User: The target is a bacterial two-component system response regulator.
Target sequence: MSTEGKKKVLVVEDNPIFSKMLKARLMSAGFEVIIEEDGLTGYNTALKAEPDVILLDLMLPRMDGHKVCRLLKFSSKFQNVPVIILTSRDLEEDAELAKKNGADAFVVKTTRTDVLMGVINTLLSKAELKKNAV
Starting antibody Fv, with heavy (HC) and light (LC) chains each numbered sequentially: VH: EVKLVESGEGLVKPGGSLKLSCAASGFTFSEYYMSWVRQTPEKRLDWVAYINDDSSEIYYADTVKGRFTISRDNARNTLYLQMSSLKSEDTAMYYCTRYLFKKSSYGIDVWGTGTTVTVSS VL: DIVMTQSQKFMSTSVGDRVSVTCKASQNVNDLLAWYQQKSGQSPKVVIYSGIFRYSGVPDRFTGSGSGTDFTLTISNVQSEDLAEYFCHQLYSNTSTFGGGTKLEIK

Modelled complex:
């Protein structure tokens, strides 16, 4: 009934065809979705909207996705908010840097929808366990 | 009681065809993603094919792509595997399987009893 | 395909012991990993999903751990009914794959 129980996903992606398709898939899976098209607006929207999980493209205008991930993960507000790097670039260097910057997952954009939902929901469940471990 | 029951076992020659069926009961079949998984005589588990709830996403293992077709009939609560151009390495116990949870694929929580396919000259 | 390696094909243990079954992925599977138990003459049964979460009804002596490429199923206080073969399964790639299995013998 109420949308207050929906988990909120922030998608930071500058390709409008991909972001529209991804939003539709996420909404059909029961998420509330916010789209931002560059790294700076993505970071500012994360502060304002307090998403439960962030999907973050590496190839962003203004501020690249590695930099955004690092900024989010060093903020006390977002230490426990999962950040998923979602990219068309399957480079080992990017995967290693994403891990170093605190990304919770590194996923190629051609990944099956059910697999991507599985990654999101697994990370959300692990984050819930951390909150309750105290 | 949640159940998956396979049928269509057979002994076929190489190049032959066979269709497997799986009757589902005790759950809302149309809300679950499904797969076929086979177990070889050496006890190795091979995932064969995947189908989501409305058949809009279907994937095959490379070893069966182009030869096998997965399908489902949500009105009859039935999963199918049409097999053609069968090879000796297709010899296995074939399991109908259901993913946990609804509209998700975290793992396989319901396995059928299995049906045997033997491909021998 | 992502290759899932269970390096120990056989393991022997005693009731009351702790045993660990390992599974290594050839690449990161983003913790989309399940463990199955298969007793002789039966279909497999899920024990762990998403690397660490125990399926409903599974005794708490079964624990999943690890992440990324290295995963472990630990059975503490092993019981005689734990005699089975154990398989890991990655569900991250479009073509999911299983490990080769580890057969646990109990004395």
């Amino acid at each position: 009934m109420s949308t207050e129980g929906k988990k909120k996903v922030l998608v930071v992606e500058d390709n409008p065809i991909f972001s529209k398709m991804l939003k539709a898939r996420l909404m059909s899976a029961g998420f509330e979705v916010i789209i931002e098209e560059d790294g700076l607006t993505g970071y500012n929207t994360a502060l304002k909207a307090e998403p439960d999980v962030i999907l973050l493209d590496l190839m962003l205008p203004r501020m690249d996705g590695h930099k955004v991930c690092r900024l989010l993960k060093f903020s006390s507000k977002f230490q426990n908010v999962p950040v998923i790097i979602l990219t068309s670039r399957d480079l080992e260097e990017d995967a290693e840097l994403a891990k170093k910057n605190g990304a919770d997952a590194f996923v190629v954009k051609t990944t099956r929808t059910d697999v991507l939902m599985g990654v999101i929901n697994t990370l959300l469940s692990k984050a819930e366990l951390k909150k309750n471990a105290v | 009681e949640v159940k998956l029951v396979e049928s269509g076992e057979g002994l076929v020659k190489p190049g032959g065809s066979l269709k497997l069926s799986c009757a589902a009961s005790g759950f809302t079949f149309s809300e679950y993603y499904m797969s076929w998984v086979r177990q070889t005589p050496e006890k190795r588990l091979d995932w064969v094919a995947y189908i989501n709830d409305d058949s809009s996403e279907i994937y095959y293992a490379d070893t069966v792509k182009g030869r096998f077709t997965i399908s489902r009939d949500n009105a009859r609560n039935t999963l199918y595997l049409q097999m053609s151009s069968l090879k000796s390495e297709d010899t296995a116990m074939y399991y109908c399987t259901r993913y946990l949870f609804k509209k998700s694929s975290y793992g396989i929580d319901v396995w059928g009893t299995g049906t045997t396919v033997t491909v021998s000259s | 395909d992502i290759v899932m390696t269970q390096s120990q094909k056989f393991m022997s243990t005693s009731v009351g012991d702790r045993v660990s079954v390992t599974c290594k992925a050839s690449q990161n599977v983003n913790d989309l990993l399940a463990w199955y138990q298969q007793k002789s003459g039966q279909s497999p049964k899920v024990v762990i999903y998403s690397g660490i979460f125990r399926y409903s009804g599974v005794p708490d002596r079964f624990t999943g751990s690890g992440s990324g490429t290295d995963f472990t199923l630990t059975i503490s206080n092993v019981q005689s009914e734990d005699l089975a073969e154990y398989f890991c399964h990655q569900l991250y790639s479009n073509t999911s794959t299983f490990g080769g299995g580890t057969k646990l013998e109990i004395k």

Expert: All structures here are predicted, and each effect comes from comparing modelled interfaces rather than from measurement.

User: What does HC Ser104→Gly / LC Ser96→Asp do?

Expert: Predicted affinity increases sharply. Neither serine has a steady contact, whereas HC Gly104 hydrogen-bonds through its backbone to target Ser125, and LC Asp96 forms a salt bridge with target Arg112. The pose shifts, pairing HC Asp53 and Asp54 with target Arg25 and separating HC Glu57 from the like-charged target Asp114. Better charge matching may explain the gain, though neither change is isolated. This candidate becomes the parent sequence.

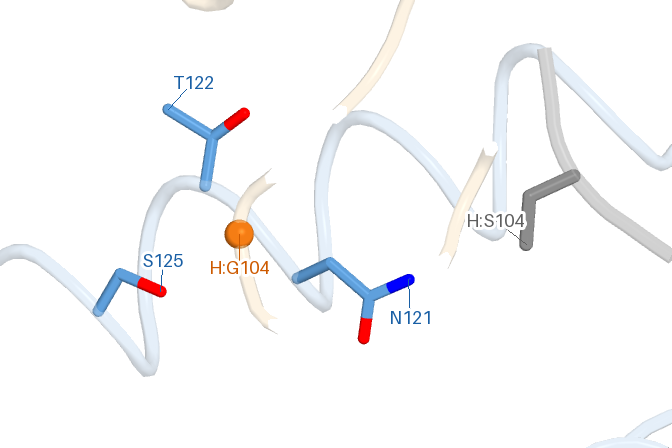
HC Ser104→Gly near target Asn121, Thr122 and Ser125, with the old binder laid onto the new pose (old side chain gray, new orange, target blue). Only one of the repeated predictions is pictured each time, with dashes for its possible hydrogen bonds; the text counts only contacts that most of the models share.

User: How about HC Tyr50→Asn / HC Lys103→Thr?

Expert: That is a large predicted loss. HC Tyr50 packs against target Arg112 and Asp114 and hydrogen-bonds to the latter, while the shorter asparagine only grazes Arg112. Either residue at HC 103 merely brushes target Asn121, so the missing tyrosine is the likelier cause. The parent sequence stays.

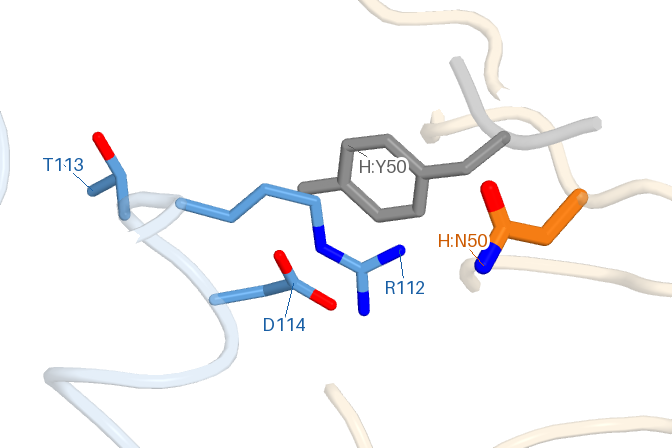
HC Tyr50→Asn with target Arg112, Thr113 and Asp114.

User: And HC Tyr99→Asp / LC Asp31→Asn?

Expert: Computed binding goes down steeply, and no reliable pose emerges. In the parent sequence, HC Tyr99 hydrogen-bonds to target Arg112, and LC Asp31 makes a salt bridge with target Lys126. The changes remove the tyrosine's reach and the aspartate's charge, but their shares are unclear. Neither is kept.

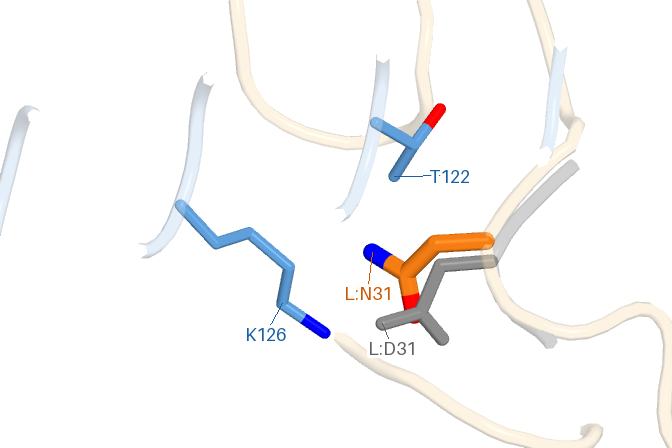
LC Asp31→Asn beside target Thr122 and Lys126.

User: What happens with HC Phe101→Tyr / LC Asp31→Ser?

Expert: Predicted affinity is essentially unchanged. At HC 101, tyrosine retains the packing on target Met117 and the backbone hydrogen bond to Asn121, trading contact with Asp114 for Ala29. LC Ser31 replaces the salt bridge to target Lys126 with a hydrogen bond. Both changes may be tolerated, or they may offset each other. The parent sequence stands.

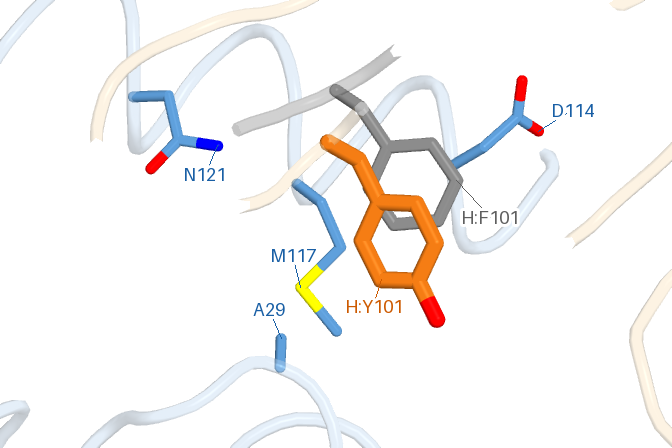
HC Phe101→Tyr among target Ala29, Asp114, Met117 and Asn121.

User: What about HC Asp54→Trp / LC Asp31→Trp?

Expert: Predicted affinity decreases. HC Trp54 finds no lasting contact where aspartate pairs with target Arg25, and LC Trp31 lies against target Lys126 without a salt bridge. Bulk apparently does not make up for two lost charge pairs, and the candidate is dropped.

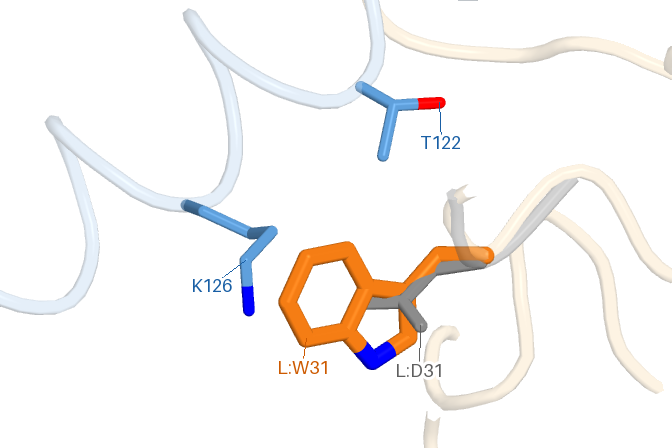
LC Asp31→Trp with target Thr122 and Lys126.

User: How does HC Gly104→Thr / LC Asn94→Trp fare?

Expert: It brings a large predicted loss, with no dependable pose. In the parent sequence, LC Asn94 hydrogen-bonds to the backbone of target Thr110 and Arg112 and nestles against Thr111 and Arg112. Tryptophan may be too bulky for that loop, while threonine could hinder the backbone contact between HC 104 and target Ser125. Both are discarded.

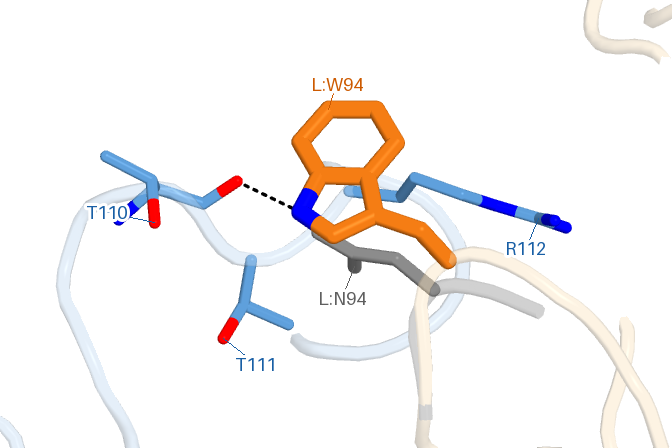
LC Asn94→Trp at target Thr110, Thr111 and Arg112.

User: What is the effect of HC Tyr50→Asp / LC Tyr92→Phe?

Expert: Computed binding goes down. HC Asp50 gains a salt bridge to target Arg112, but gives up the ring's packing and places negative charge beside target Asp114. LC Phe92 packs on target Val115 and Val119, yet lacks the hydroxyl that bonds to the Phe106 backbone. Both salt bridges to target Arg25 also vanish, so the new charge pair seems outweighed. The parent sequence remains.

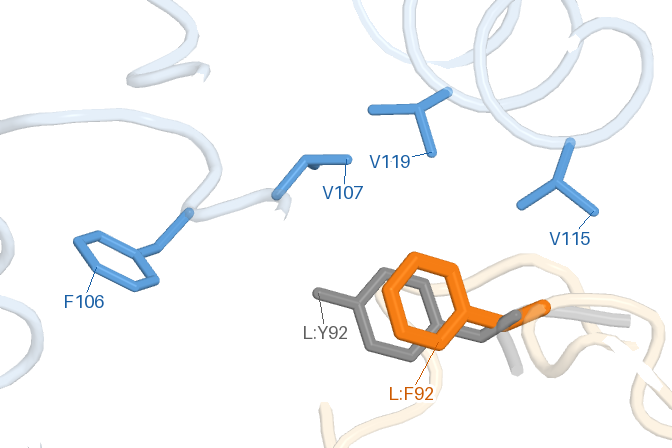
LC Tyr92→Phe near target Phe106, Val107, Val115 and Val119.

User: And LC Leu32→Thr / LC Asp96→Gln?

Expert: Predicted affinity decreases markedly, and the model cannot settle on a pose. LC Leu32 covers target Gly118, Val119 and Thr122, a helical patch that the smaller, more polar threonine probably fills less well. Glutamine at LC 96 also removes the charge that pairs with target Arg112. Neither carries forward.

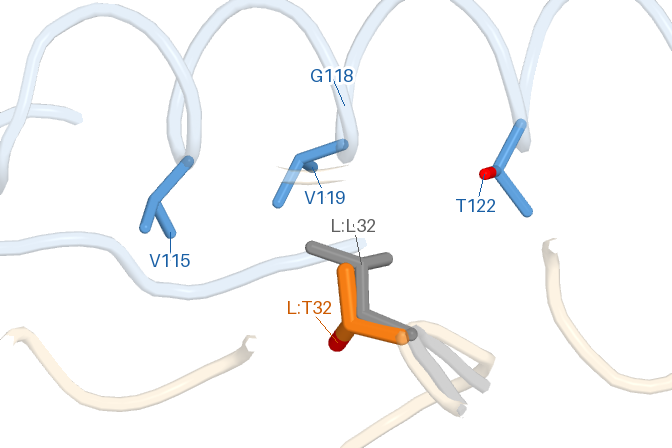
LC Leu32→Thr, laid onto the parent sequence's pose, with target Val115, Gly118, Val119 and Thr122.

User: What does HC Tyr99→Asp / HC Gly104→Pro give?

Expert: A predicted loss. HC Asp99 forfeits the tyrosine's hydrogen bond to target Arg112 and sits against Asp114, where repulsion is likely. Proline, which has no backbone NH and restricts the loop, loses the bond to target Ser125. HC Tyr106 also loses contacts with target Asp114 and Val115. The parent sequence is retained.

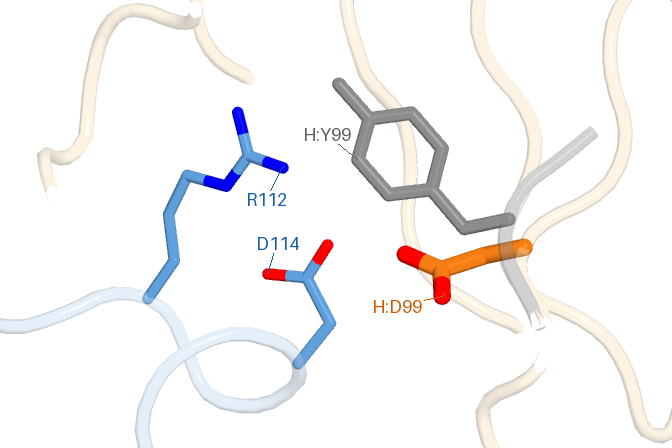
HC Tyr99→Asp with target Arg112 and Asp114.

User: How about HC Gly107→Thr / LC Asp31→Glu?

Expert: Computed binding goes up. LC Glu31 preserves the salt bridge to target Lys126 with a longer side chain, while HC 107 has no steady contact before or after. HC Ser105 gains a backbone hydrogen bond to target Asn121, but LC Tyr92 lets go of target Phe106 and Val119. Threonine might steady its loop, though the contacts do not clearly explain the gain. This is the new parent sequence.

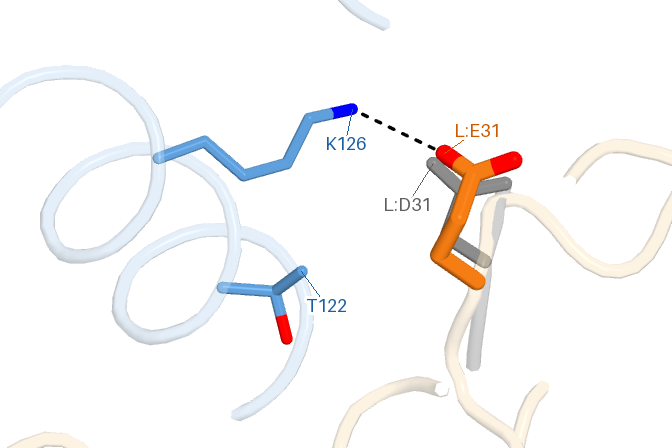
LC Asp31→Glu beside target Thr122 and Lys126.

User: What happens with HC Tyr50→Arg / LC Leu91→Tyr?

Expert: The predicted loss is large, and the pose is uncertain. Arginine might pair with target Asp114, but it removes the tyrosine ring and brings positive charge toward target Arg112. LC Leu91 only skims target Val115, so a bigger ring there may disturb the antibody's own packing. Both changes are set aside.

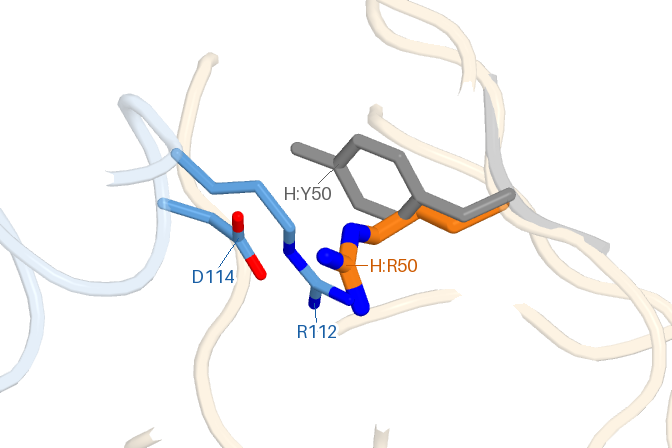
HC Tyr50→Arg, laid onto the parent sequence's pose, with target Arg112 and Asp114.

User: And LC Leu32→Asp / LC Leu91→Phe?

Expert: Computed binding goes down sharply, without a trustworthy pose. Aspartate at LC 32 would bury a charge against target Gly118, Val119 and Thr122, which is probably costly. An aromatic ring at LC 91, near target Val115, may contribute too. The parent sequence holds.

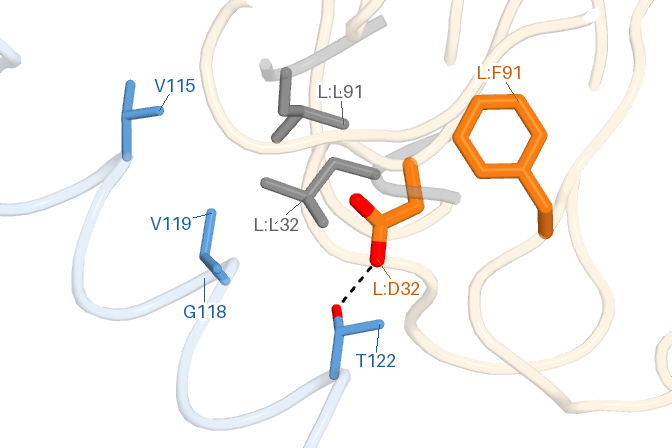
LC Leu32→Asp / LC Leu91→Phe with target Val115, Gly118, Val119 and Thr122.

User: What about HC Tyr59→Arg / LC Leu32→Ile?

Expert: Predicted affinity decreases greatly. HC Arg59 still packs on target Arg112 and adds a hydrogen bond to the Thr110 backbone, but sets two positive side chains together. LC Ile32 keeps contact with target Val119 and Thr122 while losing Gly118, perhaps because it branches closer to the backbone. Either could be responsible, and neither is adopted.

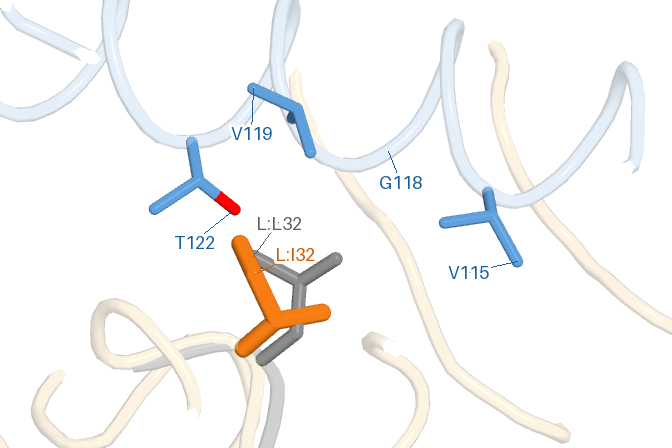
LC Leu32→Ile against target Val115, Gly118, Val119 and Thr122.

User: How does HC Tyr33→Lys / LC Ser93→Gly fare?

Expert: It gives a large predicted loss and no convincing pose. HC Tyr33 rests on target Thr113 and Asp114, and a flexible lysine may replace that flat surface poorly despite complementing the aspartate's charge. LC Ser93 has only glancing contact with target Arg112 and Val115, though glycine could loosen its loop. The parent sequence stays.

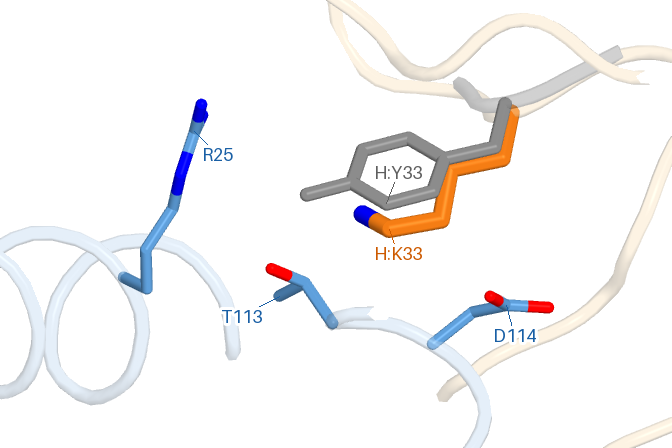
HC Tyr33→Lys, laid onto the parent sequence's pose, with target Arg25, Thr113 and Asp114.

User: Which candidate is best overall?

Expert: The one carrying HC Ser104→Gly / HC Gly107→Thr / LC Asp31→Glu / LC Ser96→Asp. It shows a large predicted gain over the start, with moderate confidence in the modelled interface.
Final sequence: VH: EVKLVESGEGLVKPGGSLKLSCAASGFTFSEYYMSWVRQTPEKRLDWVAYINDDSSEIYYADTVKGRFTISRDNARNTLYLQMSSLKSEDTAMYYCTRYLFKKGSYTIDVWGTGTTVTVSS VL: DIVMTQSQKFMSTSVGDRVSVTCKASQNVNELLAWYQQKSGQSPKVVIYSGIFRYSGVPDRFTGSGSGTDFTLTISNVQSEDLAEYFCHQLYSNTDTFGGGTKLEIK

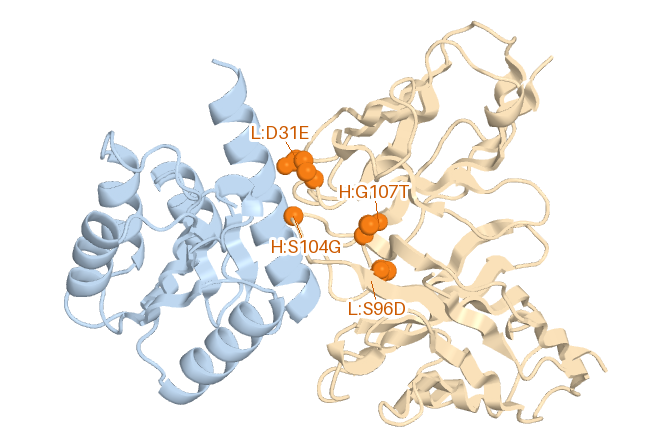
The whole final complex, with the target pale blue, the binder pale orange and side chains that differ from the start as orange spheres.

User: What does this target want from a binder?

Expert: The predictions favor acidic partners for its basic residues: HC Asp53 and Asp54 for Arg25, LC Asp96 for Arg112, and LC Glu31 for Lys126, although serine at LC 31 appears tolerable. They favor aromatic rings around the target's Arg112 to Gly118 stretch, from HC Tyr33, Tyr50, Tyr59, Phe101 and Tyr106. LC Leu32 suits the patch at target Gly118, Val119 and Thr122, while LC Asn94 and HC Gly104 supply hydrogen bonds to the target's Thr110 to Arg112 loop and Ser125, respectively.

Because changes come in pairs, individual preferences are inferences. Still, the predictions argue against acids beside target Asp114, arginines near target Arg112, replacing HC Tyr50 or LC Leu32, and adding bulk at HC 104, LC 91 or LC 94.